Nanobody mutations against a Campylobacter ABM domain-containing protein

The target is an ABM domain-containing protein from an unclassified Campylobacter.

Target sequence: MNEQISIVVITKPVNSDIKVVKEVIEKAVNSAFNEAGTLMYEWSINGDELHVIERYKDKEAVLAHIKNLASLVEELPKLGVTSKFYIYGEVGDEVKKLLEPRGAVFMSKIGGFIK

Starting nanobody, numbered sequentially along the chain: QVQLQESGGGLVQAGGSLRLSCAASGSIRDFNLMDWDRQAPGKQRELVATISSDGNTRYADSVKGRFTISRDNAKNTVYLQMNSLKPEDTAVYYCNALGNYNRFYFKSYWGQGTQVTVSS

Predicted starting complex, target first:
């Protein structure tokens, strides 16, 4: 039942012009929209601090997103450098091996619910 | 720049077997993962099987016990042996490789796909 995974990625500072940032995000959003297991994918900005908040059906959906987003690799660096990278839920060893070296912090759930 | 080329698709009757091949134009030793995904008409692409650089494998529940992923590093080729095929297995099958771009980003390489059609 509690198979869903949430991810928060924070980029700060954002060094690129806002037009470039919006163009890259539009591509990422369009790509993620076609991913069957991606339930939420929302980008927000305050000054030079850019957040994406993501929710996935399960750990397989996370892997699918990683592979799909990796097709946009020439665009993503235009946003800036990831400064915070948090993962909520049980992603399994394969996803951990991919993301831990990239600074992912795996959070343990200590309460709450999803209706 | 690595290129992936699938082969081995075709028409087969239910209960039959096919072996798909994915030949890479460069070394496959350095990829984090190599996968077979599939996409049936009107459906989203789904993972079928994955093999890590360490040789660890994972399978979608729908294909466990019927499909086997393997790799030959000397030939830079990944295989998918598909046994006991069902009409539900009808899809375009894609080879995917997940490599490193830099310390933060991955780079994904996709083949063009090969059609598998399973008739009843």

All structures and outcomes here come from computer prediction, with nothing measured in a laboratory.

1. What does N96M, in CDR3, do to the starting nanobody? It is predicted to be beneficial, and this mutant becomes the current lead. Both side chains lie against target K67, but methionine may better suit the lysine's hydrocarbon stem. Binder L33 also comes to rest on K67, while binder D37 loses its salt bridge to it.

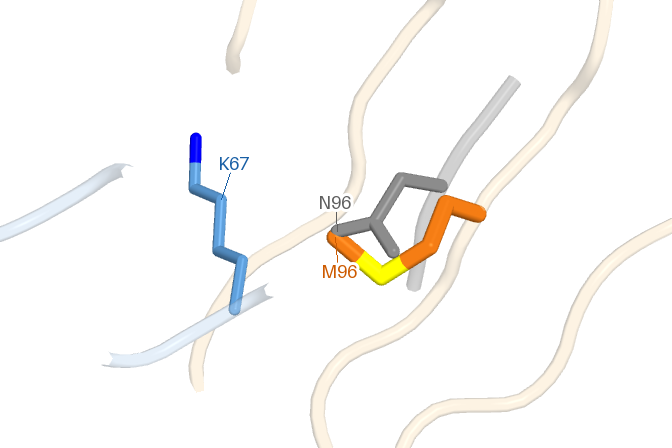
N96M beside target K67, with the old side chain in gray, the new one in orange and the target in blue. Each close-up shows one of several predicted models, with close polar atoms joined by dashes; only those that persist from model to model count as bonds in the text.

2. How does the current lead respond to Y101I in CDR3? The result is a large predicted loss, so Y101 stays. Isoleucine still meets target V73, but nearby binder F104 loses its backbone hydrogen bond to target R102. The aromatic ring may help hold the loop in shape.

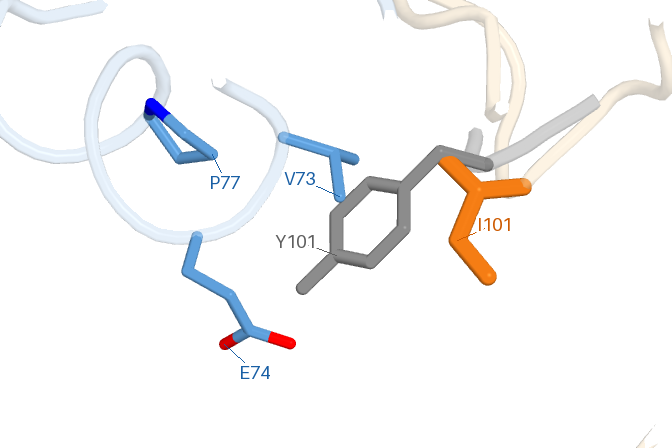
Y101I with target V73, E74 and P77.

3. What follows from pairing N32L in CDR1 with F106W in CDR3? The pair is predicted to be deleterious and is dropped. Binder residue 32 still touches target L98, and tryptophan keeps phenylalanine's contacts with target I66, L98, L99 and R102. The larger ring may crowd this patch, though neither mutation is tested alone.

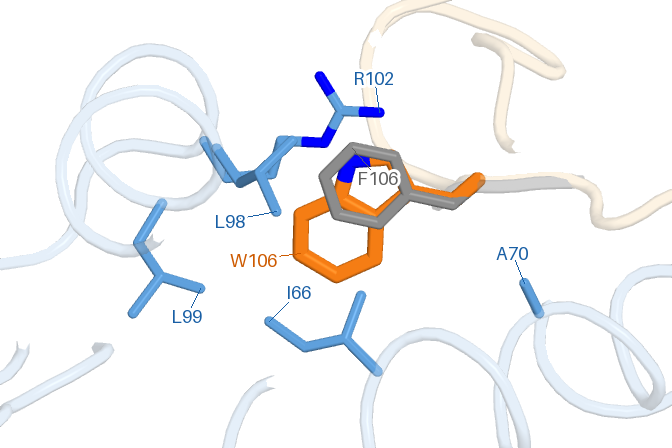
F106W among target I66, A70, L98, L99 and R102.

4. Does M96L in CDR3 make a difference? It is predicted to be neutral, and the current lead keeps methionine. Leucine rests against target K67 as methionine does, suggesting that either nonpolar side chain suits the site.

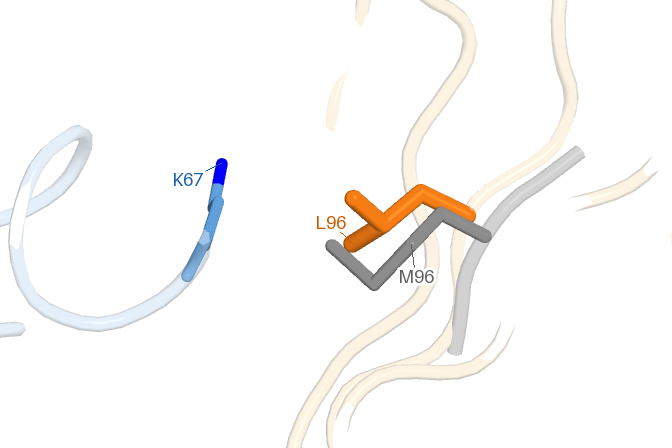
M96L next to target K67.

5. What happens with L33N in CDR1, R58N in CDR2 and Y101S in CDR3? They bring a large predicted loss and are discarded. In the current lead, L33 touches target K67, R58 forms salt bridges with target E60 and E94, and Y101 meets target V73. The mutant cannot be placed reliably on the target, perhaps because short, neutral polar groups replace both packing surface and charge.

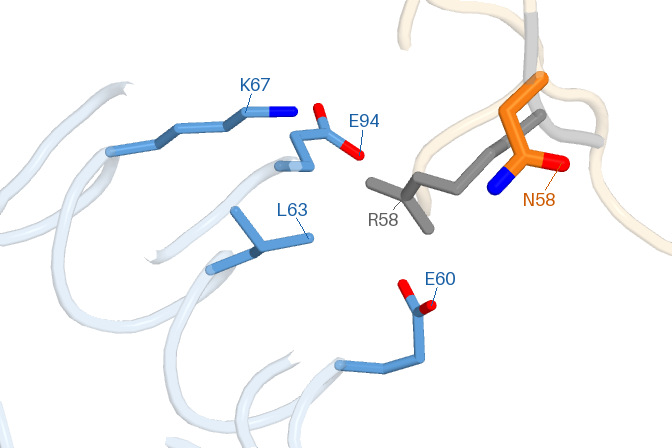
R58N with target E60, L63, K67 and E94.

6. How does R58F fare as a single CDR2 mutation? It is predicted to be strongly deleterious, so arginine remains. Phenylalanine lies against target E60 but cannot form arginine's salt bridges with E60 and E94. This acidic patch seems to prefer a positive partner, even with target K67 close by.

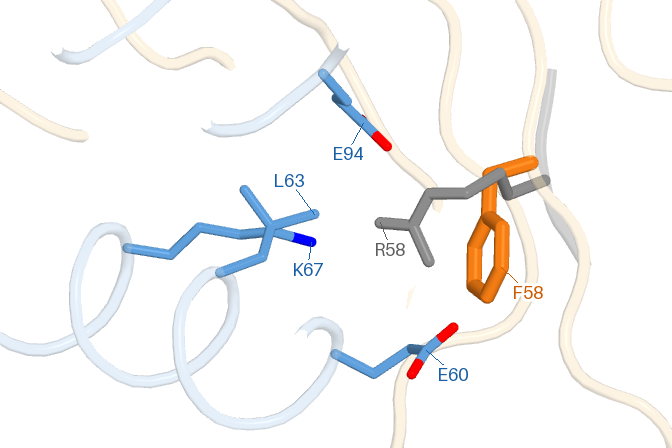
R58F near target E60, L63, K67 and E94.

7. What is the effect of N32H in CDR1 together with F106L in CDR3? This is a predicted gain, and both mutations join M96 in the current lead. Histidine keeps asparagine's contact with target L98. Leucine retains target L98 and R102 but gives up I66 and L99, while binder Y105 now reaches target V73. A smaller residue at 106 may let the loop settle, although this mutant alone cannot assign the credit.

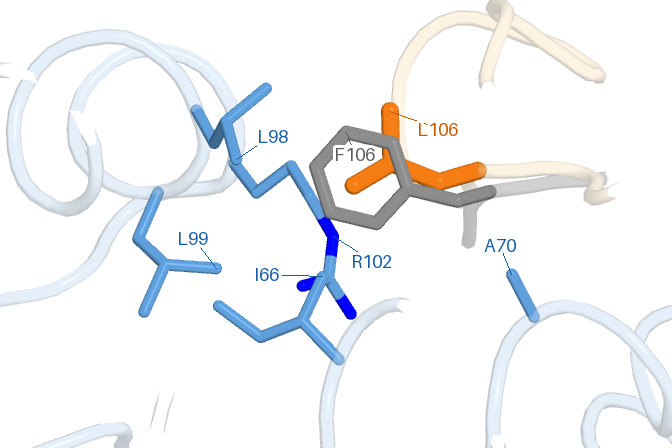
F106L among target I66, A70, L98, L99 and R102.

8. Do D35E in CDR1 and T50G in CDR2 help or hurt? Together they are predicted to be deleterious, and neither is kept. Glutamate preserves aspartate's salt bridge to target K67, while glycine removes threonine's glancing contact with that lysine. These small contact changes do not explain the result.

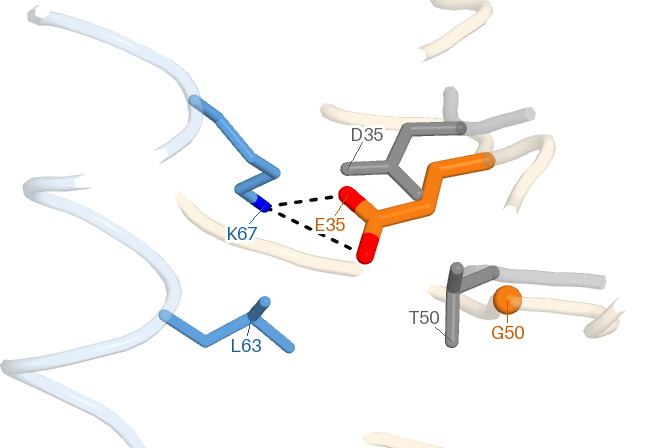
D35E and T50G with target L63 and K67.

9. What comes of R103K, Y105D and S108D, all in CDR3? The predicted loss is large, and the current lead stands. Binder R103 only grazes target P101 and R102, but Y105 lies across target V73, L76 and P77, and S108 hydrogen-bonds with target K67, A70 and S71. No reliable binding pose emerges for the mutant. Burying negative charges against nonpolar side chains and helix backbone is a plausible cause.

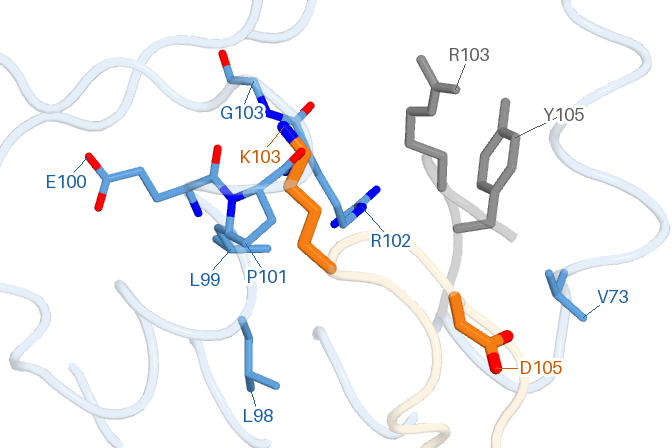
R103K and Y105D, laid onto the earlier design's pose, near target V73, L98, P101 and R102.

10. How do Y105I and K107Y in CDR3 compare with the current lead? They are predicted to be strongly deleterious and are set aside. Isoleucine keeps target V73 but no longer reaches L76 or P77. Tyrosine at 107 also touches V73, without lysine's salt bridge to target E74. The reduced packing, the missing charge or both could be responsible.

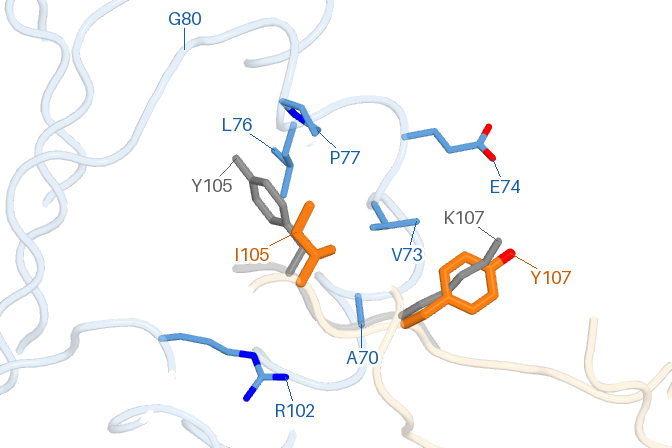
Y105I and K107Y with target V73, E74, L76 and P77.

11. What results from N56S in CDR2 plus N100E and F104N in CDR3? The mutant is predicted to be beneficial, and all three mutations enter the current lead. Binder residue 56 makes no lasting target contact before or after. Glutamate at 100 adds a salt bridge to target R102, where asparagine had no steady partner. N104 only brushes R102, giving up phenylalanine's packing against target T82 and R102 and a backbone hydrogen bond, though binder N102 gains such a bond to R102. The new charge pair is a reasonable explanation, but it is not isolated.

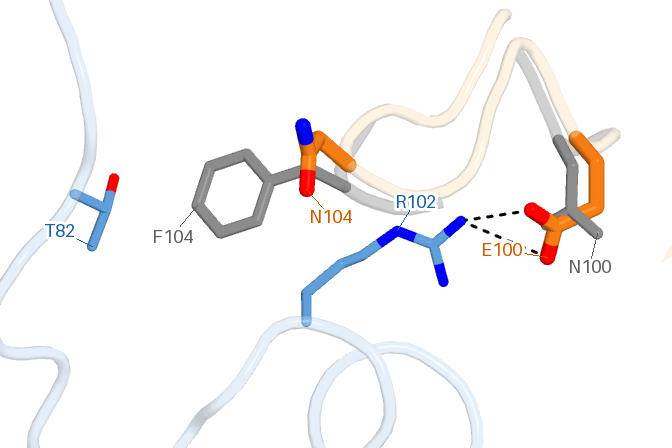
F104N and N100E with target T82 and R102.

12. What if L106F returns phenylalanine to CDR3? That gives a predicted loss, so leucine stays. The ring adds target I66 to the contacts with target L98 and R102, yet binder S108 loses a hydrogen bond to the target K67 backbone, and binder W110 loses one to target S71. This single mutation supports leucine at 106, possibly because extra bulk displaces its neighbors.

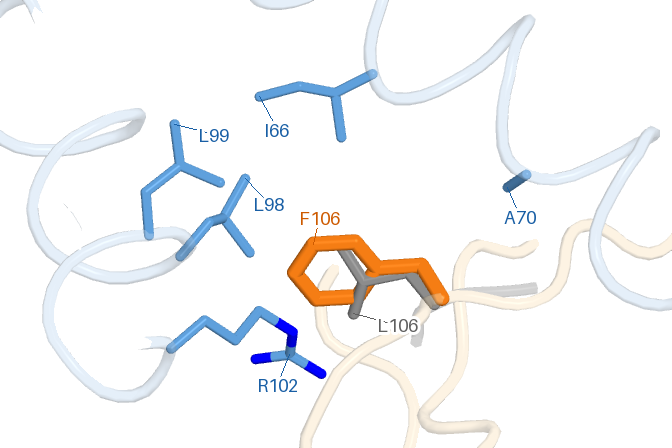
L106F among target I66, A70, L98, L99 and R102.

13. Where do L33N in CDR1, S53G in CDR2 and R103N in CDR3 take the design? They are predicted to be deleterious and are not carried forward. Binder residue 33 loses its packing against target K67, residue 103 loses its faint contact with target P101 and R102, and residue 53 has no steady target contact either way. Removing leucine from beside K67 may matter, as may glycine's flexibility.

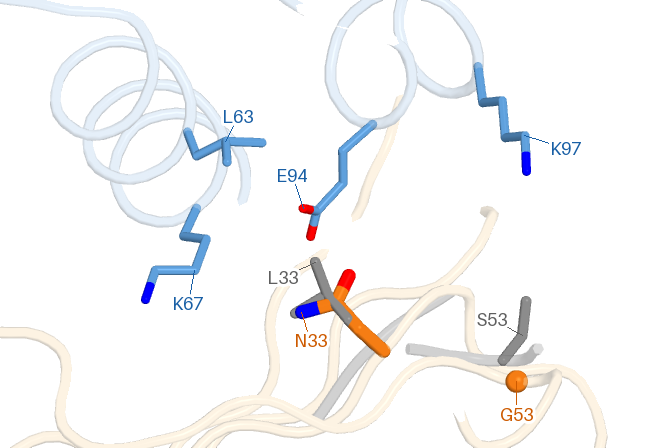
L33N and S53G with target L63, K67, E94 and K97.

14. How does R58L in CDR2 turn out? It brings a large predicted loss, and R58 is retained. In the current lead, arginine only skims target E60, L63 and E94, whereas leucine sits against E60, so direct contacts hardly account for the size of the effect. As with phenylalanine, losing positive charge near the glutamates may be the cost.

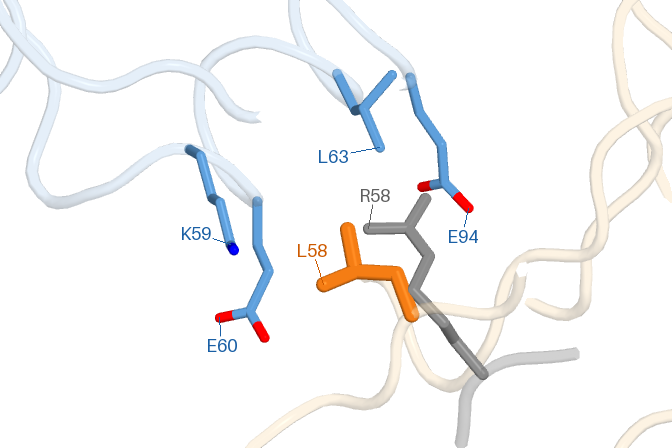
R58L near target K59, E60, L63 and E94.

15. What does S52T change in CDR2? It is predicted to be neutral, and serine stays. Serine hydrogen-bonds to target E94 while threonine makes only slight contact, suggesting that this bond is dispensable.

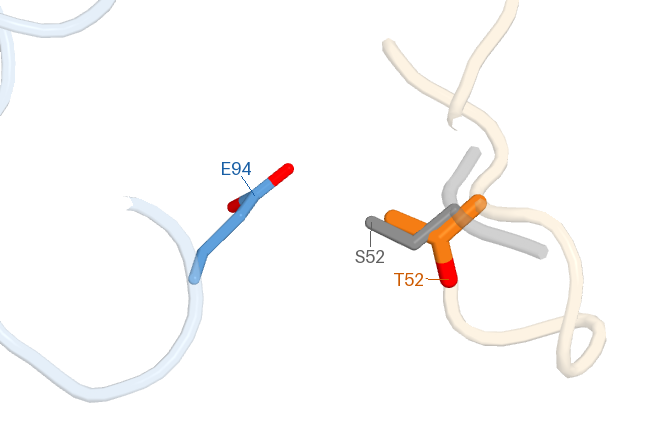
S52T beside target E94.

16. What is the outcome of S53A in CDR2 with L98T and S108D in CDR3? The combination is predicted to be strongly deleterious, leaving the current lead unchanged. Binder S53 has no steady target contact, binder L98 rests against target K67 and L98, and S108 hydrogen-bonds to the target helix at K67, A70 and S71. The mutant's placement is too uncertain to show new contacts. Both mutants carrying S108D behave this way, which casts suspicion on aspartate there without isolating it.

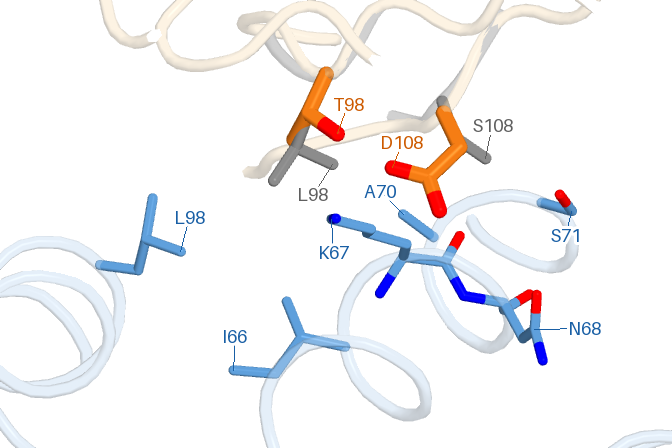
S108D and L98T, laid onto the earlier design's pose, with target K67, A70, S71 and L98.

The best design is mutant 11, a large predicted gain over the start, carrying N32H, N56S, N96M, N100E, F104N and F106L.

Final sequence: QVQLQESGGGLVQAGGSLRLSCAASGSIRDFHLMDWDRQAPGKQRELVATISSDGSTRYADSVKGRFTISRDNAKNTVYLQMNSLKPEDTAVYYCMALGEYNRNYLKSYWGQGTQVTVSS

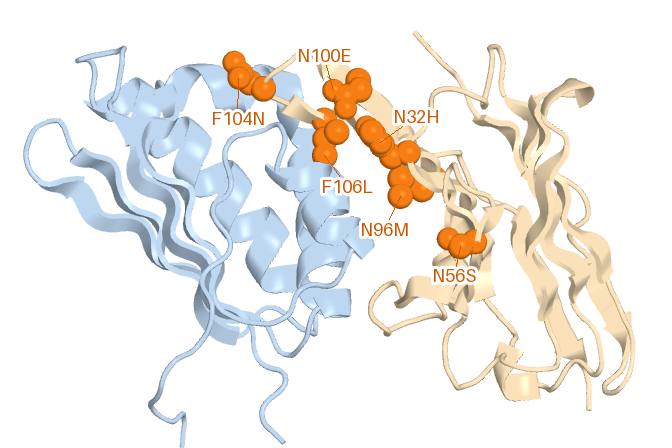
The whole final complex, with the target in pale blue, the binder in pale orange and the side chains that differ from the start as orange spheres.

The predictions favor a binder that surrounds target K67, with aspartate at 35 for its charge and methionine or leucine at 96 for its stem, alongside binder L33 and L98. On the nonpolar patch of target V73, L76 and P77, they favor tyrosine at binder 101 and, on evidence from combined mutations, tyrosine at 105 with lysine at 107. Arginine is preferred at binder 58, near target E60 and E94, and leucine at 106, against target L98 and R102. Less certainly, glutamate at binder 100 suits target R102, and a small, neutral serine at 108 suits the target helix around A70 and S71.

The predictions argue against hydrophobic replacements for binder R58, isoleucine at 101, aromatic bulk at 106 and, more tentatively, asparagine at 33 or aspartate at 105 or 108.